Antibody Fv recognition of a DUF4258 domain-containing protein

Target, a DUF4258 domain-containing protein from a Micrarchaeota archaeon: MRLSKGELELVFSLHAVFRAEERGIDGRTLKAVVATGSFEKFGKNGLKIVKQTRDGRIVLVCRFLKPGLVKILTVEKAD

Starting Fv, with heavy (HC) and light (LC) chains each numbered sequentially: VH: QVQLVQSGAEVKKPGASVKVSCKASGYITGPYTIHWVRQAPGQGLEWIGKIDTGNGKTHFNQKFEDRATLTVDRSTSTVYMELSSLRSEDTAVYYCAKEFLEILLYWGQGTTVTVSS VL: DIQMTQSPSSLSASVGDRVTITCRTSGNINNKLAWYQQKPGKAPKLLIYNAKYLMDAVPSRFSGSGSGTDYTLTISSLQPEDFATYYCQHYYYDPYTFGGGTKVEIK

Modelled complex:
């Protein structure tokens, strides 16, 4: 999967998958959030990818494992 | 966890049709995509097609396009695969699988379909 | 359609052996490749996605590598529970296709 913010490679945990499924966030929506969402760095290697959608605000909580490689740790949805 | 539970074994005559169900349960609250894969005895895996439960859109392996039908009953979270004009070569275990980001992550237990005269 | 050529079709090995299984594709699949393990009477189990990333709870003795059209699954020290059939599969575009499988048997 290629990102609109450059060529980042994504990996995911099963925890992140479970959280997405609980919140009704399918792979198409997840890809859209990654492609068009806002990147918010936090801490040393933390990354949040944030997108407002009509079903709520989606936040992907991630960590850089190395330059160009990001692991999605969990998925949050508000509202 | 997501679980996929399939209907029981079927025995059919050549020329008949079979309809296999796949019920999704667990923490799923939105649309998802279900794939169907079969495995003839002693053979490898063969992709049949997929259905998006949100909009009902289907895509098929060309080999099955004129004989396979995929439908969804959203009220029961159940997807159905129907294969018509059965032949002995259709004898196989039929699996449903739920994707995540195009990856076939969760698999049903399989449904054995035997086609014999 | 992408053809998936998996080799060997079978192999015999002892506990502790290093096992290497290859998957060659008829076109570039951009690392959209999964490896599955299947035991008799059971559904396939996803081990590796995007060519090299292990699913949670998959032992670290499993690894995946490769790119383009050439991919490899390695089991660094074979364990009794690893005797199974292994499949590669691409998901780059429809239709999805699988390799022919590699049966790993006890020597």
């Amino acid at each position: 999967m290629r990102l609109s913010k450059g060529e980042l490679e994504l990996v995911f945990s099963l925890h992140a998958v479970f959280r997405a499924e609980e919140r009704g966030i399918d792979g198409r929506t997840l890809k859209a959030v990654v492609a068009t969402g806002s990147f918010e760095k936090f801490g040393k290697n933390g990354l949040k990818i944030v997108k407002q959608t009509r079903d709520g605000r989606i936040v992907l909580v991630c960590r850089f494992l190395k330059p160009g490689l990001v692991k999605i740790l969990t998925v949050e949805k508000a509202d | 966890q997501v679980q996929l539970v399939q209907s029981g074994a079927e025995v059919k005559k050549p020329g008949a049709s079979v309809k296999v169900s796949c019920k999704a349960s667990g923490y799923i609250t939105g649309p998802y995509t279900i794939h169907w894969v079969r495995q003839a005895p002693g053979q490898g895996l063969e992709w049949i097609g997929k259905i998006d439960t949100g909009n009902g859109k289907t895509h098929f392996n060309q080999k099955f396009e004129d004989r396979a039908t995929l439908t969804v009953d959203r009220s029961t979270s159940t997807v159905y695969m129907e294969l018509s004009s059965l032949r002995s070569e259709d004898t196989a275990v039929y699996y449903c699988a739920k994707e995540f980001l195009e990856i076939l992550l969760y698999w049903g237990q399989g449904t054995t379909v035997t086609v014999s005269s | 359609d992408i053809q998936m050529t998996q080799s060997p079709s079978s192999l015999s090995a002892s506990v502790g052996d290093r096992v290497t299984i290859t998957c060659r594709t008829s076109g570039n699949i951009n690392n959209k490749l999964a490896w599955y393990q299947q035991k008799p009477g059971k559904a396939p189990k996803l081990l590796i996605y995007n060519a090299k990333y292990l699913m949670d709870a998959v032992p670290s003795r499993f690894s995946g590598s490769g790119s383009g059209t050439d991919y490899t699954l390695t089991i660094s020290s074979l364990q009794p529970e690893d005797f199974a059939t292994y499949y590669c599969q691409h998901y780059y575009y429809d239709p999805y296709t699988f390799g022919g499988g590699t049966k790993v048997e006890i020597k």

All structures and binding effects described here were predicted by computation, not measured in a laboratory.

1. HC p.Phe100Tyr / LC p.Tyr53Glu came out far behind the starting design in the prediction, with no reliable binding geometry. HC Phe100, in CDR-H3, had rested against target Phe12, Val17, Ala20 and Leu30, a greasy patch that may not suit a hydroxyl. LC Tyr53, in CDR-L2, had hydrogen-bonded to target Glu9, which could repel a glutamate.

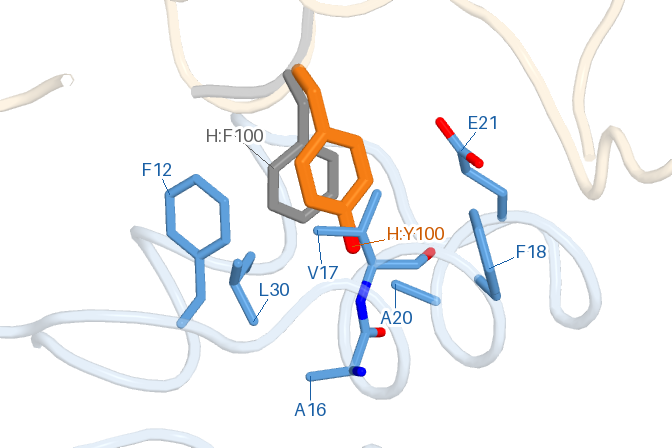
HC p.Phe100Tyr overlaid on the earlier pose near target Phe12, Val17, Ala20 and Leu30, with the old side chain gray, the new orange and target residues blue. In every panel, a dashed line is a polar contact in that particular model; the text counts only contacts that most of the models share.

2. HC p.Tyr27Gln / HC p.Phe100Leu / LC p.Asp56Arg was predicted to bind much more weakly, and its placement was uncertain. HC Tyr27, in CDR-H1, had lain against target Glu22, and LC Asp56, in CDR-L2, had hydrogen-bonded to the backbone of target Leu14. Leucine may have underfilled the patch occupied by HC Phe100, but no substitution was isolated.

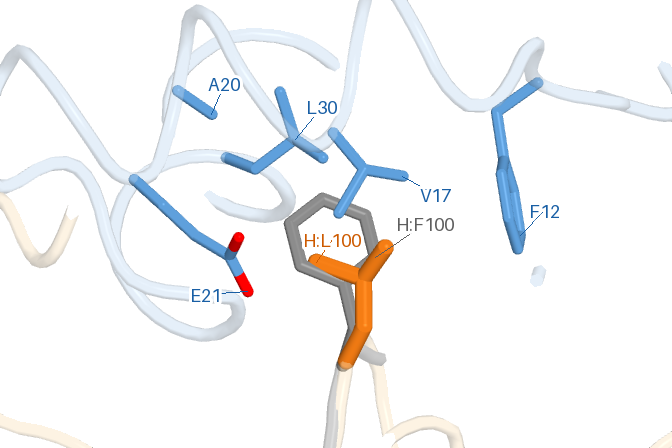
HC p.Phe100Leu overlaid on the earlier pose, with target Phe12, Val17, Ala20 and Leu30.

3. With HC p.Tyr27His / HC p.Gly30Leu / LC p.Lys32Val, the Fv came out behind in the prediction. HC Tyr27 had contacted target Glu22, while HC Gly30 and LC Lys32 had only grazed target Gly24 and Met1, respectively. The variant could not be placed reliably, leaving the cause open.

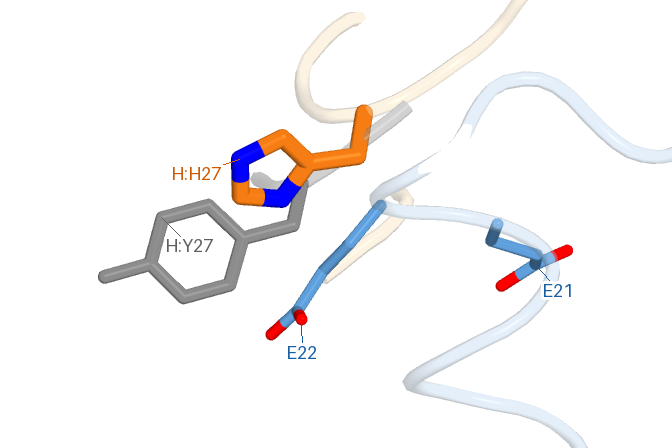
HC p.Tyr27His beside target Glu21 and Glu22.

4. LC p.Tyr49Arg was predicted to bind far more weakly and gave no dependable geometry. This framework tyrosine had leaned on target Phe12 and hydrogen-bonded to its backbone. A long, charged side chain was perhaps hard to accommodate beside that nonpolar residue.

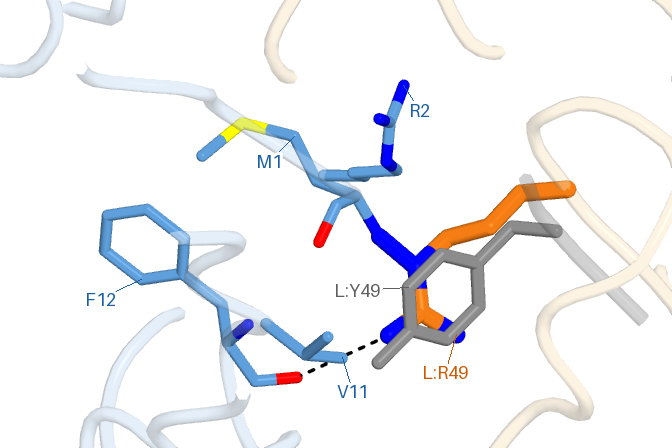
LC p.Tyr49Arg near target Met1, Arg2, Val11 and Phe12.

5. The prediction put HC p.Thr29Val / LC p.Asp56Thr far behind, without a trustworthy pose. HC Thr29, in CDR-H1, had hydrogen-bonded to the backbone of target Glu21, Glu22 and Gly24. Valine kept its shape without the hydroxyl, while LC Thr56 shortened and neutralized the side chain at target Leu14. Either could have been responsible.

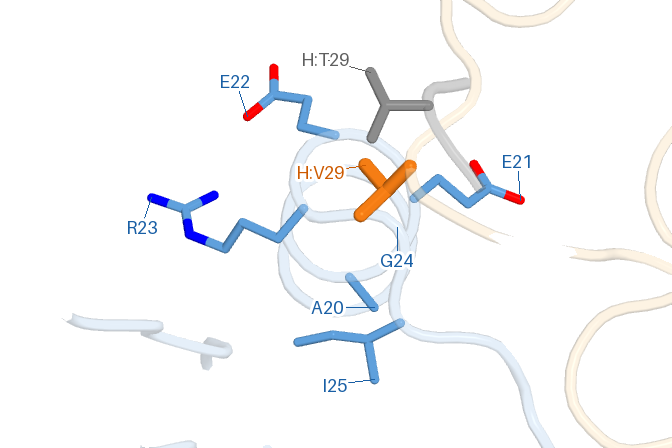
HC p.Thr29Val overlaid on the earlier pose, along target Glu21 to Gly24.

6. HC p.Ile103Thr / LC p.Tyr49Phe / LC p.Tyr53Trp came out far behind in the prediction, its position unresolved. HC Ile103 and LC Tyr49 had both touched target Phe12; the first became more polar and the second lost its hydroxyl. LC Trp53 brought a larger ring to the site at target Glu9, Val11 and Leu69. Their effects could not be separated.

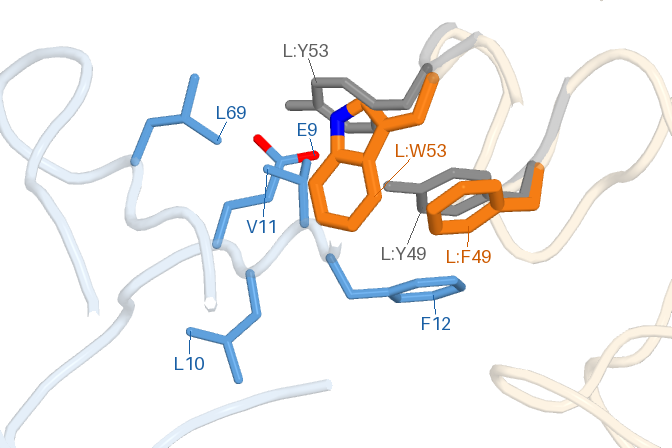
LC p.Tyr49Phe / LC p.Tyr53Trp overlaid on the earlier pose, with target Glu9, Val11, Phe12 and Leu69.

7. HC p.Ile103Ser was predicted to bind much more weakly, with no convincing placement. The CDR-H3 isoleucine had sat against target Phe12. Together with the threonine variant of step 6, this suggested that the position needed nonpolar bulk.

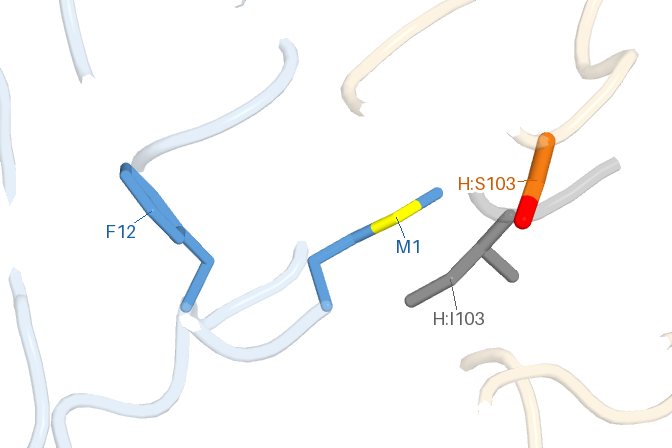
HC p.Ile103Ser near target Met1 and Phe12.

8. HC p.Tyr106His was predicted to bind more tightly and became the working design. Like the tyrosine, this CDR-H3 histidine lay against target Glu21 and hydrogen-bonded to it, and it also reached target Phe18. HC Val2 and Phe100 gained contact with Glu21, although HC Thr29 lost its backbone bond there and HC Leu105 left target Leu14. The smaller ring may have let the binder settle more closely around the glutamate.

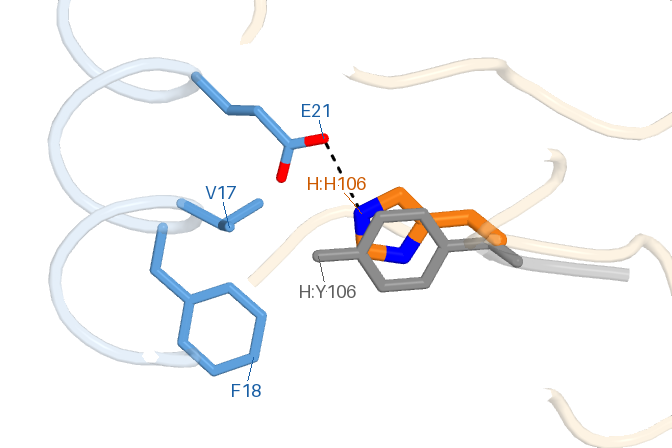
HC p.Tyr106His with target Val17, Phe18 and Glu21.

9. HC p.Ile28Arg / HC p.Pro31Tyr / HC p.Phe100Leu fell far behind the working design in the prediction and could not be placed with confidence. HC Ile28 and Pro31 had merely brushed target Glu21 and Asp26, whereas HC Phe100 had engaged target Val17, Ala20, Glu21 and Leu30. As in step 2, losing the aromatic ring was a plausible but unproven cause.

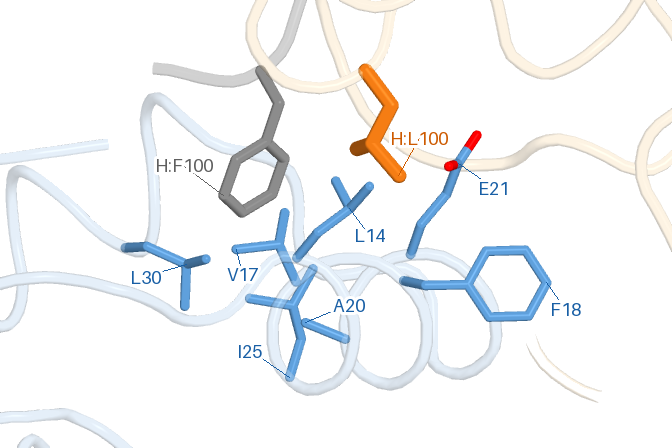
HC p.Phe100Leu with target Val17, Ala20, Glu21 and Leu30.

10. HC p.Thr29Gly / LC p.Tyr53His came out ahead in the prediction, and both substitutions were carried forward. HC Thr29 had by then only skimmed target Glu21 to Gly24, so glycine sacrificed little. LC His53 retained the hydrogen bond to target Glu9 and the contacts with Val11 and Leu69. HC Tyr27 moved from target Glu22 to Glu21 and Gly24, and HC Leu105 regained target Leu14. A more flexible CDR-H1 may have helped, but neither substitution was tested alone.

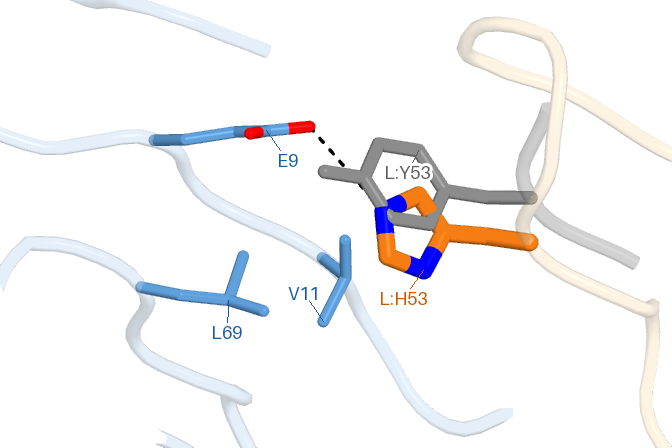
LC p.Tyr53His with target Glu9, Val11 and Leu69.

11. For HC p.Tyr27Arg / HC p.Ile28Leu / LC p.Met55Ile, weaker binding was predicted. HC Arg27 traded the tyrosine's contacts for a salt bridge with target Glu22, from which HC Leu28 largely withdrew. LC Ile55, in CDR-L2, kept target Leu14 but lost Phe12, as did HC Ile103 and LC Tyr49. Loosening around Phe12 may have outweighed the new charge pair.

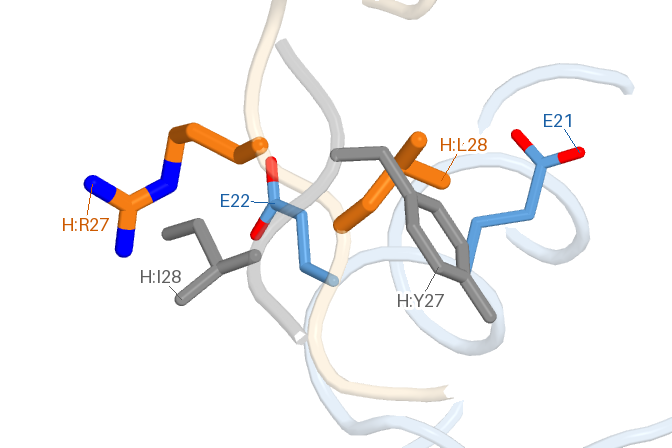
HC p.Tyr27Arg / HC p.Ile28Leu near target Glu21 and Glu22, with the old binder overlaid on the new pose.

12. HC p.Ile28Leu / HC p.Asp52Asn / HC p.His106Tyr was predicted to bind far more weakly. HC Leu28 again loosened the contact with target Glu22. In CDR-H2, neutral HC Asn52 lost the aspartate's salt bridge to target Arg28. HC Tyr106 touched target Phe18 and Glu21 but lacked the histidine's hydrogen bond. These polar losses may have contributed together.

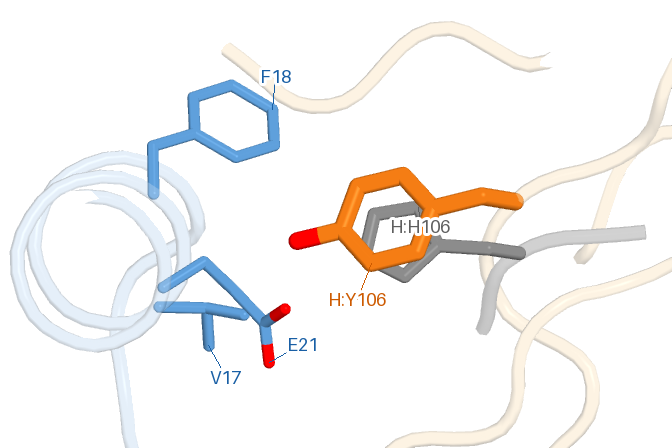
HC p.His106Tyr with target Val17, Phe18 and Glu21.

13. HC p.Ile28Thr / HC p.Thr53Val / LC p.His53Arg came out about level in the prediction and was not kept. HC Thr28 replaced the isoleucine's packing with hydrogen bonds to the backbone of target Glu22 and Gly24. LC Arg53 turned the hydrogen bond with target Glu9 into a salt bridge, while HC position 53 had no lasting contact either way. The added polar bonds may only have offset lost packing, including that of HC Leu105 against target Leu14.

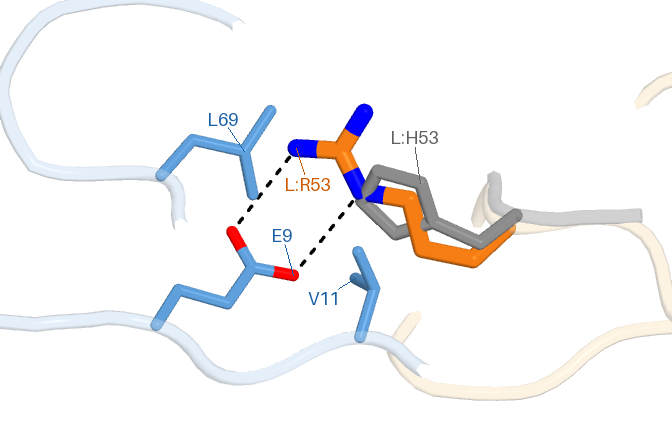
LC p.His53Arg with target Glu9, Val11 and Leu69.

14. The prediction left HC p.Asp52Asn / HC p.His106Tyr far behind. The salt bridge to target Arg28 and the hydrogen bond to target Glu21 disappeared again, so the setback of step 12 did not require HC Leu28. Undoing step 8 probably contributed, though the share due to HC Asn52 remained unknown.

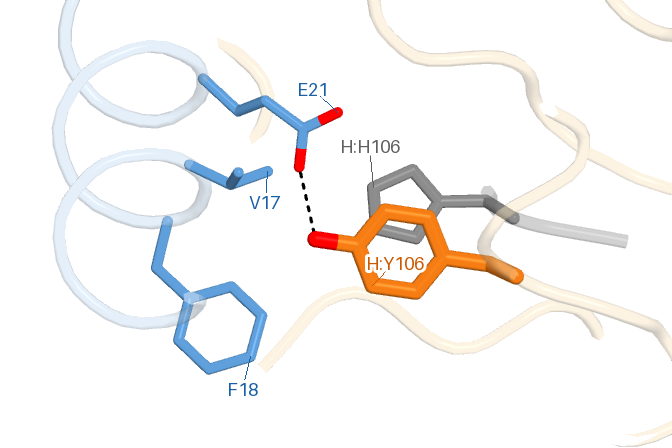
HC p.His106Tyr near target Val17, Phe18 and Glu21.

15. HC p.Tyr27Arg / HC p.Gly29Lys / LC p.Tyr49Gly was predicted to bind more tightly and became the working design. The pose shifted. HC Arg27 lay against target Glu22 without a salt bridge, while HC Lys29 made a backbone hydrogen bond with target Glu21 and stretched along Arg23 and Gly24. LC Gly49 gave up the tyrosine's contacts with target Val11 and Phe12, perhaps making room for the movement. HC Phe100 reached target Met1 and HC Leu101 reached target Leu3, while HC Asp52 lost its salt bridge. The gain could not be assigned to one substitution.

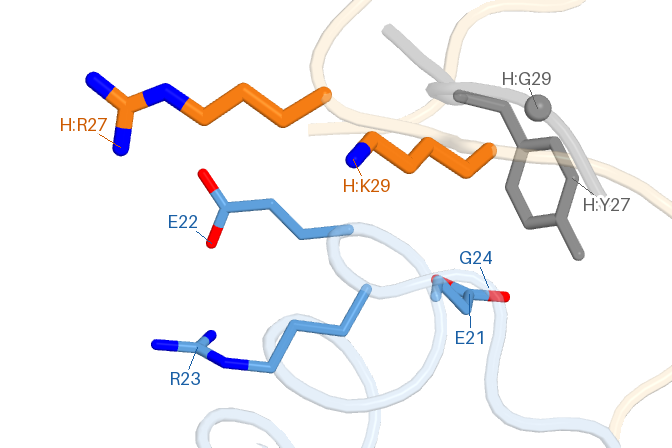
HC p.Tyr27Arg / HC p.Gly29Lys along target Glu21 to Gly24, with the old binder overlaid on the new pose.

16. LC p.Lys32Glu came out far behind in the prediction. Neither side chain at this CDR-L1 position held a steady target contact. HC Phe100 lost target Phe12, while HC Asp52 recovered its salt bridge with target Arg28. The charge reversal presumably acted indirectly; the local contacts did not explain it.

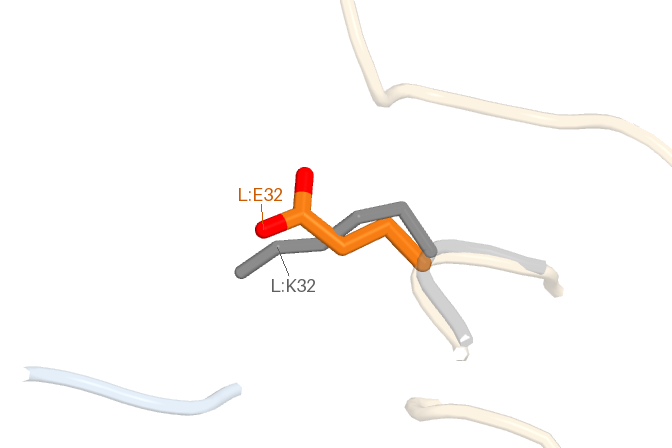
LC p.Lys32Glu, with the old binder overlaid on the new pose and no target residue close enough to draw.

The best design was that of step 15, which came out far ahead of the start in the prediction, with a confidently modelled interface. Overall it carried HC p.Tyr27Arg / HC p.Thr29Lys / HC p.Tyr106His / LC p.Tyr49Gly / LC p.Tyr53His.

Final sequence: VH: QVQLVQSGAEVKKPGASVKVSCKASGRIKGPYTIHWVRQAPGQGLEWIGKIDTGNGKTHFNQKFEDRATLTVDRSTSTVYMELSSLRSEDTAVYYCAKEFLEILLHWGQGTTVTVSS VL: DIQMTQSPSSLSASVGDRVTITCRTSGNINNKLAWYQQKPGKAPKLLIGNAKHLMDAVPSRFSGSGSGTDYTLTISSLQPEDFATYYCQHYYYDPYTFGGGTKVEIK

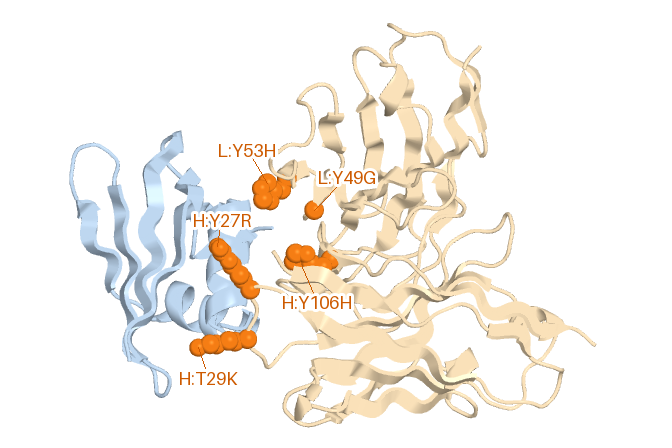
The final complex, with the target pale blue, the binder pale orange and side chains differing from the start as orange spheres.

The predictions favored a nonpolar CDR-H3 core. HC Phe100 covered target Met1, Phe12, Val17, Ala20 and Leu30, with HC Leu101 alongside at target Leu3 and Phe12, and HC Ile103 and Leu105 ended against target Met1. Around this core they favored complementary polar groups: HC Lys98 paired with target Glu21, HC His106 hydrogen-bonded to the same glutamate, and HC Glu102 paired with target Lys31.

At the edges, the favored combination placed long basic side chains at HC 27 and 29 along target Glu22 to Gly24, with glycine at LC 49. LC Asn50 and His53 bonded to the backbone of target Arg2 and Met1, respectively, LC Met55 covered target Met1 and Leu14, and LC Asp56 engaged the target's Leu14 backbone and Lys71.

The predictions argued against serine at HC 103, arginine at LC 49 and glutamate at LC 32, each tested alone, and preferred histidine to tyrosine at HC 106. Every variant that replaced HC Phe100 also fell far behind, though always with other substitutions. An added salt bridge was no guarantee of tighter predicted binding, particularly when nonpolar packing was lost with it.